Biochemist: The target is an endonuclease from the Terrabacteria group: MATVYLLHFARPISDAHTTQHYLGSTADLEKRLHQHQTGQSQARLPTVAHDLGIEMILARTWRGGHDLERRLKNRHEGKRLCPICNPRALARAGAQEK

The starting nanobody, numbered sequentially along its chain, is: QVQLVESGGGSVQAGGSLRLSCAASGNTDSILGMGWFRQAPGKEREGVAALVTVSGFTYYADSVKGRFTVSLDNAKNTVYLQMNSLKPEDTALYYCAAALVIWLSSWYRSRYWDYWGQGTQVTVSA

Folding the sequences together gives this model.
């Protein structure tokens, strides 16, 4: 089952760049979260966050694959999707997928 | 609002087993994490085990790995803690907890969990 997920970084990657989110998709969320947590995911932003000691928060999931991931990336900034940054995010897009 | 109700606590001799249950009700579709914490007299509340509700990925404190198993029955919104090979040091008040988001490296810290049960006592005799 493919899952789209949103990571929220506990602080921005740098002072000059306010990026605090990462959207990804995976067929195996358990394995993928472990890779992010250990800096072994090969994804640039989560790897930088891991290397800098920035804690990562799983903030949201959707049922869907790569096409959904790209659509969400194209239409939204991560902060709009994130229930930490935007408490109304879940009310507009429905509850998180199980 | 999410309500959590624990059950299954009790007294057992060292080496024994217990299974705790925690039924979640209310707005549970927003919950990404469910898990268990415990607090022994004179100690701080500590994370025992947790899982990611959408994937089943689990976390365990080092002191319980290989002995405890956390699991989820999605149909009943119920999380379980199977505790095997119990030791006197496992004696504590056990709390069920739920979280809207999951801190991947700091899952064991109680401050990041949003909803709490009232606790169920587990007592392990030597």
């Amino acid at each position: 089952m493919a899952t789209v997920y949103l990571l929220h970084f506990a602080r921005p990657i740098s002072d000059a760049h306010t990026t605090q989110h990462y959207l990804g998709s995976t067929a195996d969320l358990e394995k993928r979260l472990h890779q992010h947590q250990t800096g072994q995911s090969q994804a640039r932003l989560p790897t930088v966050a891991h290397d800098l000691g920035i804690e990562m928060i799983l903030a949201r999931t959707w049922r869907g694959g790569h096409d959904l991931e790209r659509r969400l990336k194209n239409r939204h900034e991560g902060k709009r999707l994130c229930p930490i940054c935007n408490p109304r995010a879940l009310a507009r897009a429905g509850a998180q997928e199980k | 609002q999410v309500q959590l109700v624990e059950s299954g606590g009790g007294s057992v001799q060292a080496g024994g087993s217990l299974r705790l249950s925690c039924a979640a009700s209310g707005n549970t579709d927003s919950i990404l994490g469910m898990g268990w914490f415990r607090q022994a007299p004179g100690k701080e509340r500590e994370g025992v085990a947790a899982l990611v509700t959408v994937s089943g990925f689990t976390y365990y404190a080092d002191s319980v790995k290989g002995r405890f198993t956390v699991s989820l029955d999605n149909a009943k919104n119920t999380v379980y803690l199977q505790m095997n090979s119990l030791k006197p040091e496992d004696t504590a008040l056990y709390y069920c907890a739920a979280a809207l988001v999951i801190w991947l490296s700091s899952w064991y810290r109680s401050r990041y969990w949003d909803y709490w049960g009232q606790g169920t006592q587990v007592t392990v005799s030597a």

Structural biologist: Every structure and binding outcome here comes from computation rather than experiment.

Biochemist: Do Leu104 to Met and Ser105 to Pro, in CDR3, weaken the binder?

Structural biologist: Yes, predicted binding is far weaker. Leu104 originally rests against target Leu33 and Met56, its backbone hydrogen-bonding to Gln37 and Met56, while Ser105 grazes Gln37. The variant has no reliable pose. Proline may distort that backbone, and the starting design remains the incumbent.

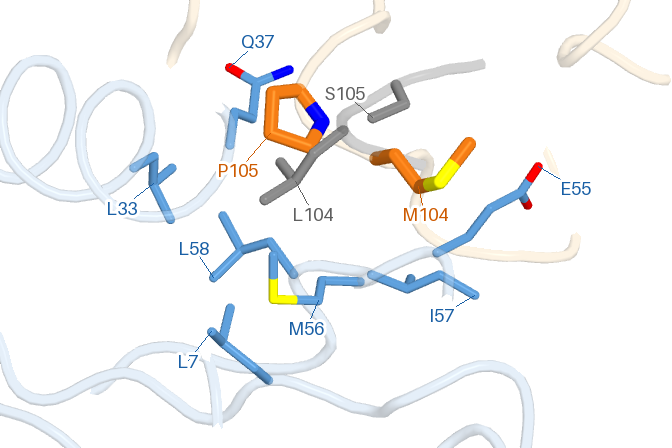
Leu104 to Met and Ser105 to Pro, old side chains gray and new orange, with target Leu33, Gln37 and Met56 in blue. Here and below, any dashes link polar atoms that lie close in one sampled model; the text goes by what most predictions agree on, which may be fewer bonds.

Biochemist: Would Asp29 to His in CDR1, with Trp103 to Met in CDR3, improve on the incumbent?

Structural biologist: No, a predicted setback. Asp29 touches target Ala95 and shares a backbone hydrogen bond with Gln96, whereas His29 only brushes Gln96. Met103 keeps target Glu55 and Ile57 but loses Ala10. Either loss could matter.

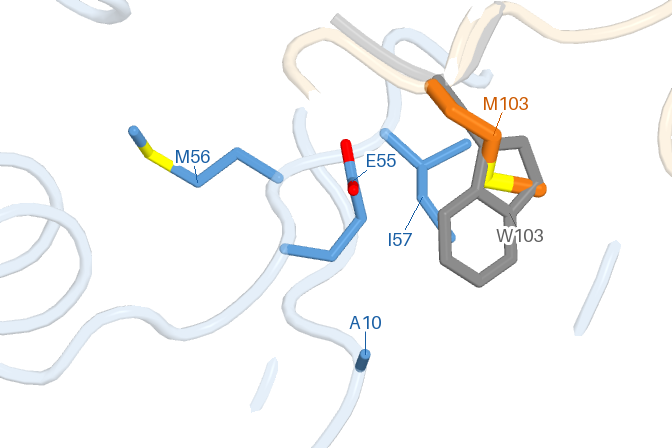
Trp103 to Met, with target Ala10, Glu55 and Ile57.

Biochemist: How would you describe the impact of Trp103 to Tyr with Ser105 to Asn?

Structural biologist: Positive, by prediction, and this becomes the incumbent. Tyr103 also loses target Ala10 but keeps an aromatic ring against Glu55 and Ile57. The backbones of binder Leu104 and Asn105 gain hydrogen bonds to Glu55, which may secure the loop.

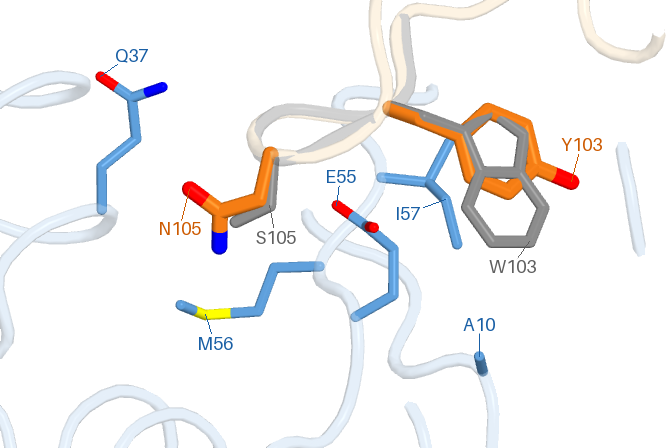
Trp103 to Tyr and Ser105 to Asn, with target Gln37, Glu55 and Ile57.

Biochemist: Is Asp29 to Tyr, with Ile102 to His in CDR3, favourable?

Structural biologist: No, it is modelled as strongly unfavourable. Position 29 has no lasting contact before or after, and His102 retains the backbone hydrogen bond with target Leu58. The contacts don't explain the drop.

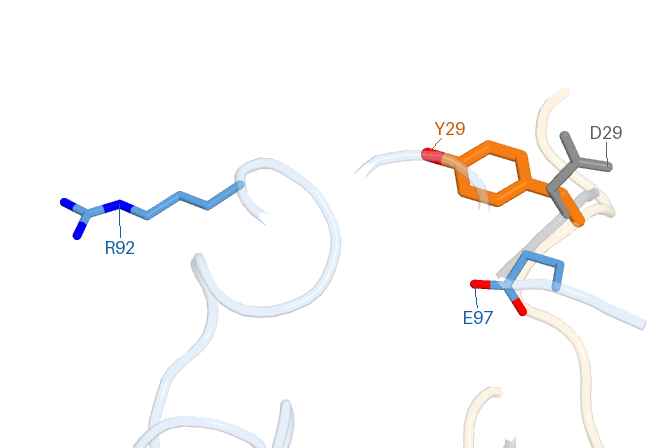
Asp29 to Tyr, with target Arg92 and Glu97.

Biochemist: Is Val52 to Gly in CDR2, with Val101 to Ile in CDR3, worth pursuing?

Structural biologist: No, it is expected to bind much worse. Gly52 gives up light contact with target Leu33 and Leu58. Val101 sits among target Ile57, Ala59 and Ile84; Ile101 loses Ala59. The pose shifts, taking binder Leu32 off Leu58 and Ala59, perhaps through crowding at 101 or lost support at 52.

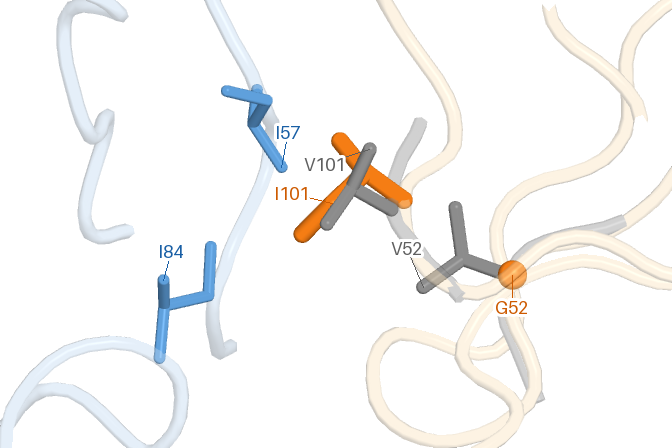
Val101 to Ile and Val52 to Gly, the old binder overlaid on the new pose, with target Ile57 and Ile84.

Biochemist: Say we introduce Leu32 to Lys in CDR1, with Asn105 to Tyr. Gain, loss or no real change?

Structural biologist: A large predicted loss, with no dependable pose. In the incumbent, Leu32 lies against target Leu58 and Ala59, and Asn105's backbone bonds to Glu55. A charge may suit that nonpolar patch poorly, or tyrosine may crowd the loop.

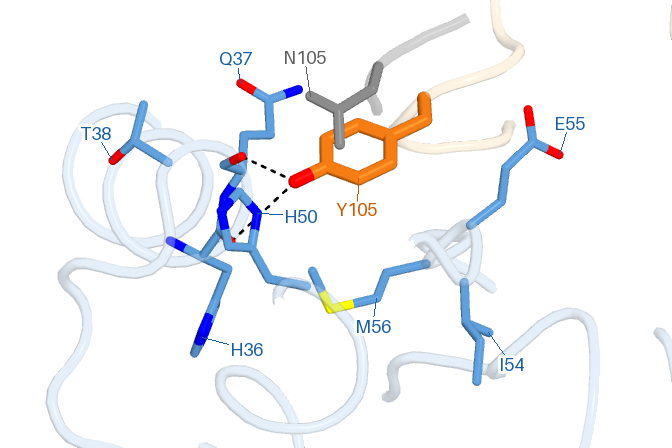
Asn105 to Tyr, with target Gln37, Glu55 and Met56.

Biochemist: Do Asp29 to Pro and Val101 to Phe weaken binding?

Structural biologist: Yes, computed binding is weaker. Pro29 adds only a glancing contact with target Gln96. Phe101 keeps target Ala59 and Ile84 but trades Ile57 for Pro83, suggesting that a ring fits this site less well than valine.

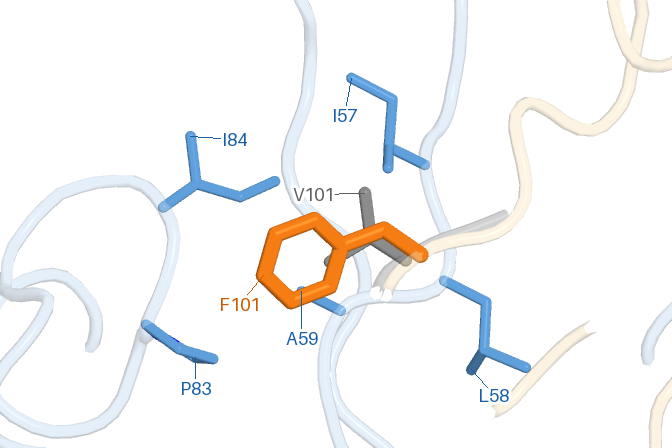
Val101 to Phe, with target Ile57, Ala59, Pro83 and Ile84.

Biochemist: Would Asp29 to Asn with Leu32 to Ile be an improvement?

Structural biologist: No, a major predicted setback. Position 29 stays without a stable contact, while Ile32 keeps target Leu58 and Ala59 and adds Arg60. Branching nearer the backbone might be awkward, but the contacts show no clear cause.

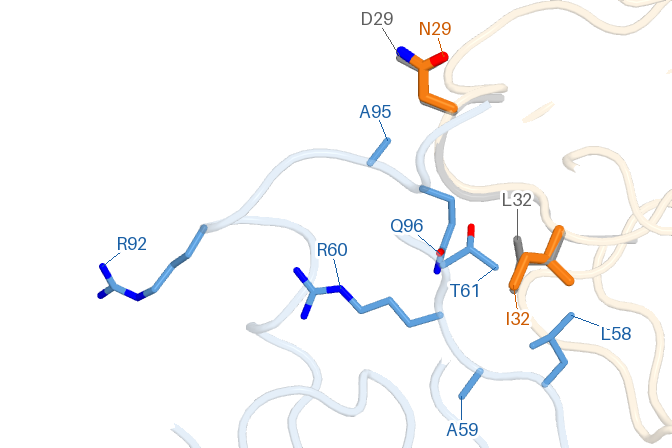
Leu32 to Ile and Asp29 to Asn, with target Leu58, Ala59, Arg60 and Gln96.

Biochemist: What is the impact of Leu104 to Phe with Asn105 to Asp?

Structural biologist: Strongly negative in the prediction, which cannot place the binder reliably. Leu104 normally fits against target Gln37 and Met56, and both original residues bond to Glu55 through their backbones. Phenylalanine may be too bulky, and aspartate could repel Glu55.

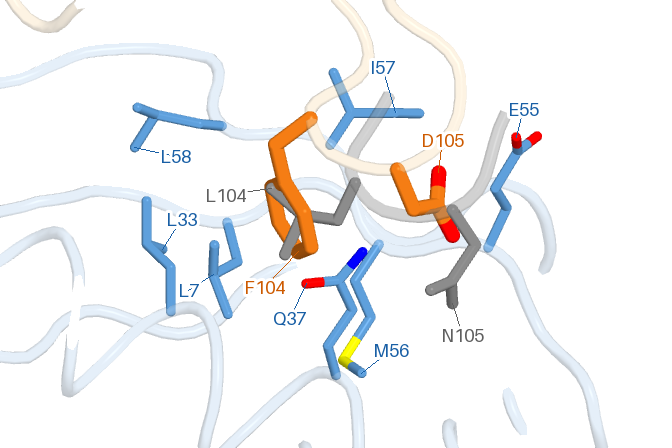
Leu104 to Phe and Asn105 to Asp, with target Gln37, Glu55 and Met56.

Biochemist: Are Ser55 to Ala and Phe57 to Asn, in CDR2, favourable substitutions?

Structural biologist: Yes, predicted binding improves, and both join the incumbent. Ala55 keeps target Leu29 and adds Glu30. Asn57 preserves the ring's contacts with target Glu30 and Leu33, and its amide hydrogen-bonds to the Glu30 backbone. Binder Tyr59 also gains a hydrogen bond to target Gln37, possibly because its smaller neighbour makes room.

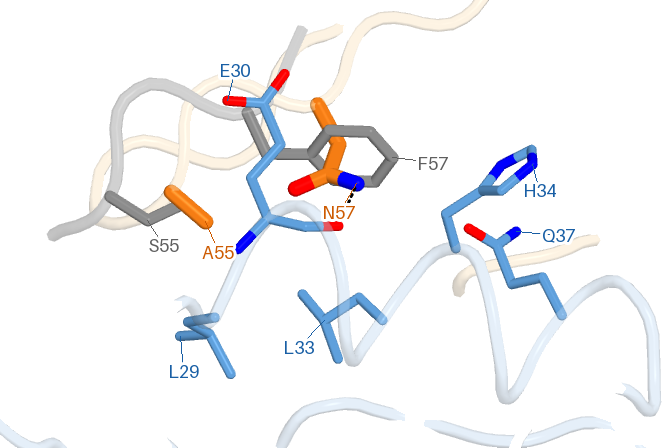
Phe57 to Asn and Ser55 to Ala, with target Leu29, Glu30, Leu33 and Gln37.

Biochemist: Is Leu32 to Tyr with Asn57 to Glu worth pursuing?

Structural biologist: No, modelled binding is far worse. Tyr32 reaches target Arg60 and hydrogen-bonds to Thr61 but leaves Leu58. Glu57 bonds to target His34, yet loses the Glu30 backbone bond and approaches that residue's negative charge. Binder Tyr59 loses its bond too. Repulsion and lost contacts plausibly outweigh the gains.

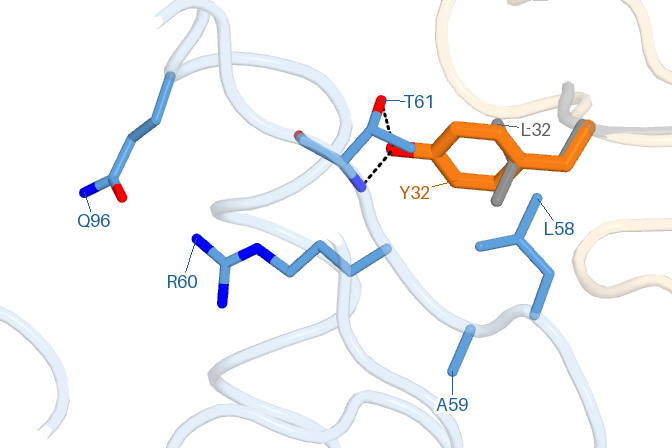
Leu32 to Tyr, with target Leu58, Ala59, Arg60 and Thr61.

Biochemist: Suppose we make Tyr59 to Phe in CDR2, with Leu104 to Gly. Gain, loss or neither?

Structural biologist: A heavy computed loss, without a trustworthy pose. Phenylalanine lacks the hydroxyl for bonding to target Gln37, and glycine removes the side chain lying against Gln37 and Met56. Either could unsettle the interface.

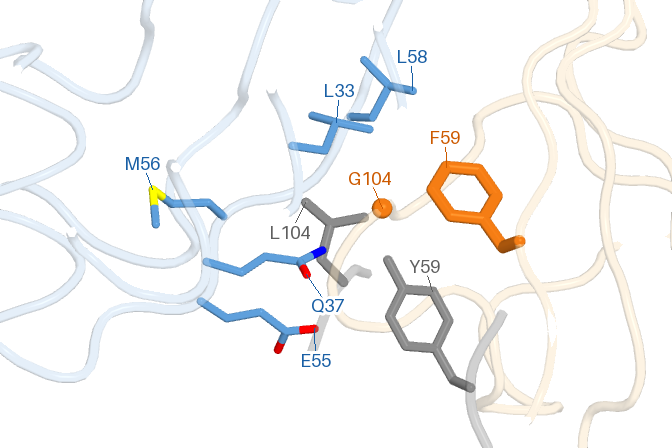
Leu104 to Gly and Tyr59 to Phe, with target Gln37, Glu55 and Met56.

Biochemist: Do Gly56 to Ala in CDR2 and Leu100 to Arg in CDR3 make a weaker binder?

Structural biologist: No, predicted binding is about the same, so the incumbent stays. Ala56 firms up a faint contact with target Glu30 while binder Ala55 loses its own, perhaps an even trade. Neither residue at 100 engages the target consistently.

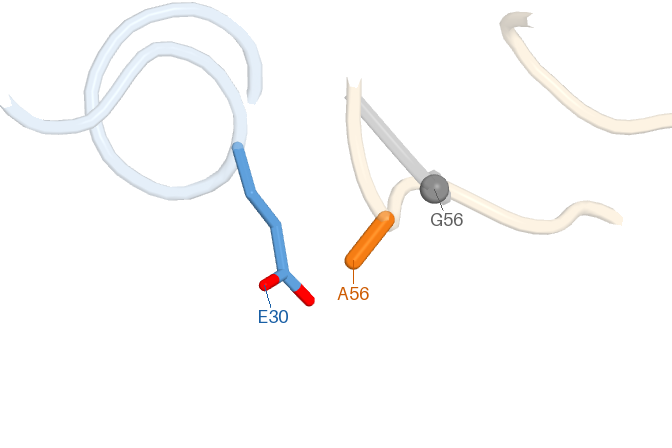
Gly56 to Ala, with target Glu30.

Biochemist: Would Ile102 to Phe with Asn105 to Ser improve on the incumbent?

Structural biologist: Yes, a predicted improvement, and both carry forward. Position 102 keeps its backbone bond with target Leu58 but no longer nestles against it. Ser105 keeps the backbone bond to target Glu55 and drops a bond that Asn105 makes to Gln37 in the previous incumbent. These contacts leave the gain unexplained.

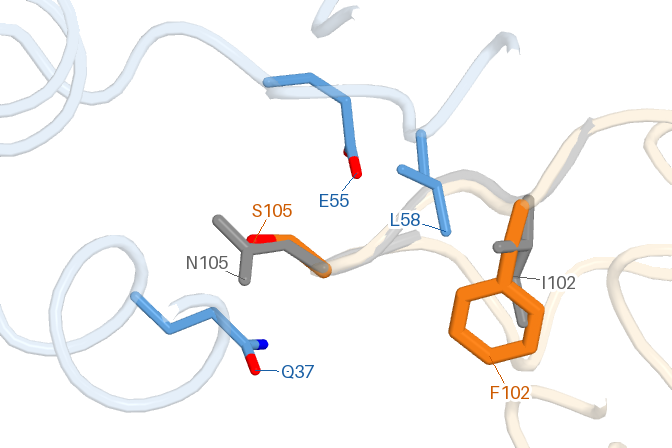
Ile102 to Phe and Asn105 to Ser, with target Gln37, Glu55 and Leu58.

Biochemist: How do Phe102 to Val and Tyr103 to Val affect binding?

Structural biologist: Very negatively, by prediction. Val102 still bonds to target Leu58 and Val103 still touches Glu55 and Ile57, but binder Ser106 loses its backbone bond to Glu55. The larger side chains may hold the loop in a better shape.

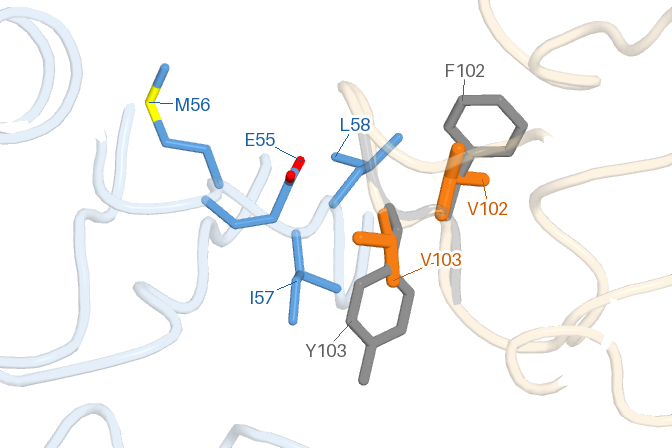
Tyr103 to Val and Phe102 to Val, with target Glu55, Ile57 and Leu58.

Biochemist: Is Leu32 to Trp, with Ser106 to Asn in CDR3, favourable?

Structural biologist: No, it is computed to be highly unfavourable. Leu32 now meets target Leu58, Ala59 and Arg60; Trp32 loses Ala59 and hydrogen-bonds to Thr61. Asn106 preserves serine's bonds to target Glu55. The bulky ring may fit poorly, though neither substitution is tested alone.

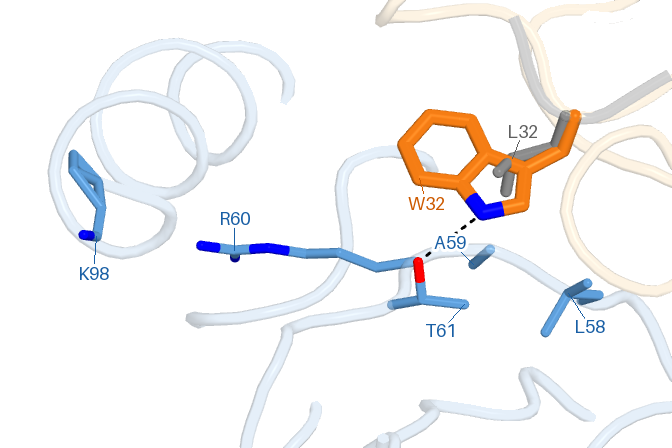
Leu32 to Trp, with target Leu58, Ala59, Arg60 and Thr61.

Biochemist: Is Leu100 to Met with Leu104 to Thr worth taking further?

Structural biologist: No, it is expected to bind worse. Met100 merely skims target Ala59 and Leu90. Thr104 keeps the backbone bonds and adds a hydrogen bond to the backbone of target Met56, but loses leucine's packing against that residue. Nonpolar contact may be worth more here.

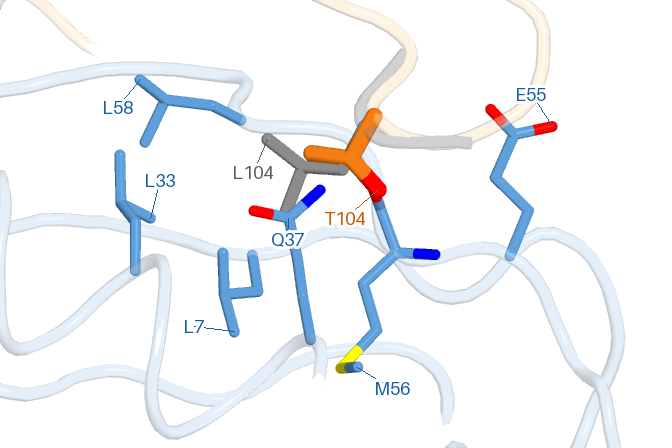
Leu104 to Thr, with target Gln37, Glu55 and Met56.

Biochemist: Say we introduce Leu32 to Phe and Ser105 to Thr. Gain, loss or no real change?

Structural biologist: A predicted loss. Phe32 keeps leucine's contacts and adds target Thr61, while Thr105 retains the backbone bond to Glu55. Nothing in the contacts accounts for the decline.

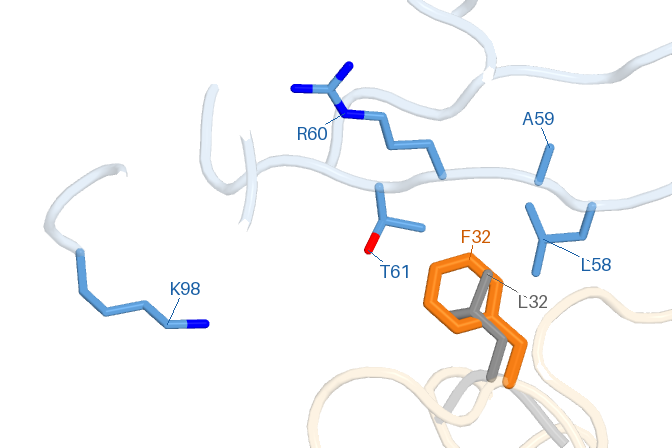
Leu32 to Phe, with target Leu58, Ala59, Arg60 and Thr61.

Biochemist: Which design is best overall?

Structural biologist: The incumbent from round fourteen, which has a confidently modelled interface and is predicted to bind far better than the start. It carries Ser55 to Ala, Phe57 to Asn, Ile102 to Phe and Trp103 to Tyr, with position 105 back at serine: QVQLVESGGGSVQAGGSLRLSCAASGNTDSILGMGWFRQAPGKEREGVAALVTVAGNTYYADSVKGRFTVSLDNAKNTVYLQMNSLKPEDTALYYCAAALVFYLSSWYRSRYWDYWGQGTQVTVSA

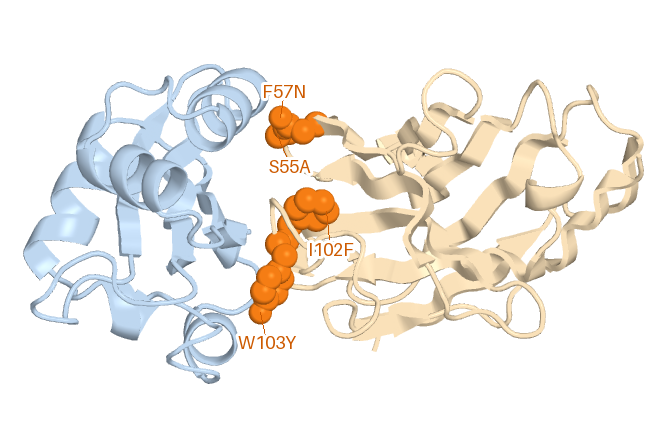
The final complex, target pale blue and binder pale orange, with side chains that differ from the start as orange spheres.

Biochemist: What does this target want from a binder?

Structural biologist: The predictions favour a CDR3 whose backbone pairs with target Leu58 and Met56 through positions 102 and 104, and bonds to Glu55 through 104 to 106. They favour compact Val101 against target Ile57, Ala59 and Ile84, aromatic Phe102 and Tyr103, nonpolar Leu104 against Met56, and small polar serines at 105 and 106.

In CDR1, they favour Leu32 against target Leu58, Ala59 and Arg60. In CDR2, they favour small Ala55, neutral Asn57 bonding to the backbone of target Glu30, and Tyr59 bonding to target Gln37.

Substitutions come in pairs throughout, so each individual preference is an inference. With that caution, the predictions argue against replacing binder Leu32 or Leu104, enlarging Val101, putting proline or a bulky ring at 105, and placing acidic side chains beside target Glu30 or Glu55.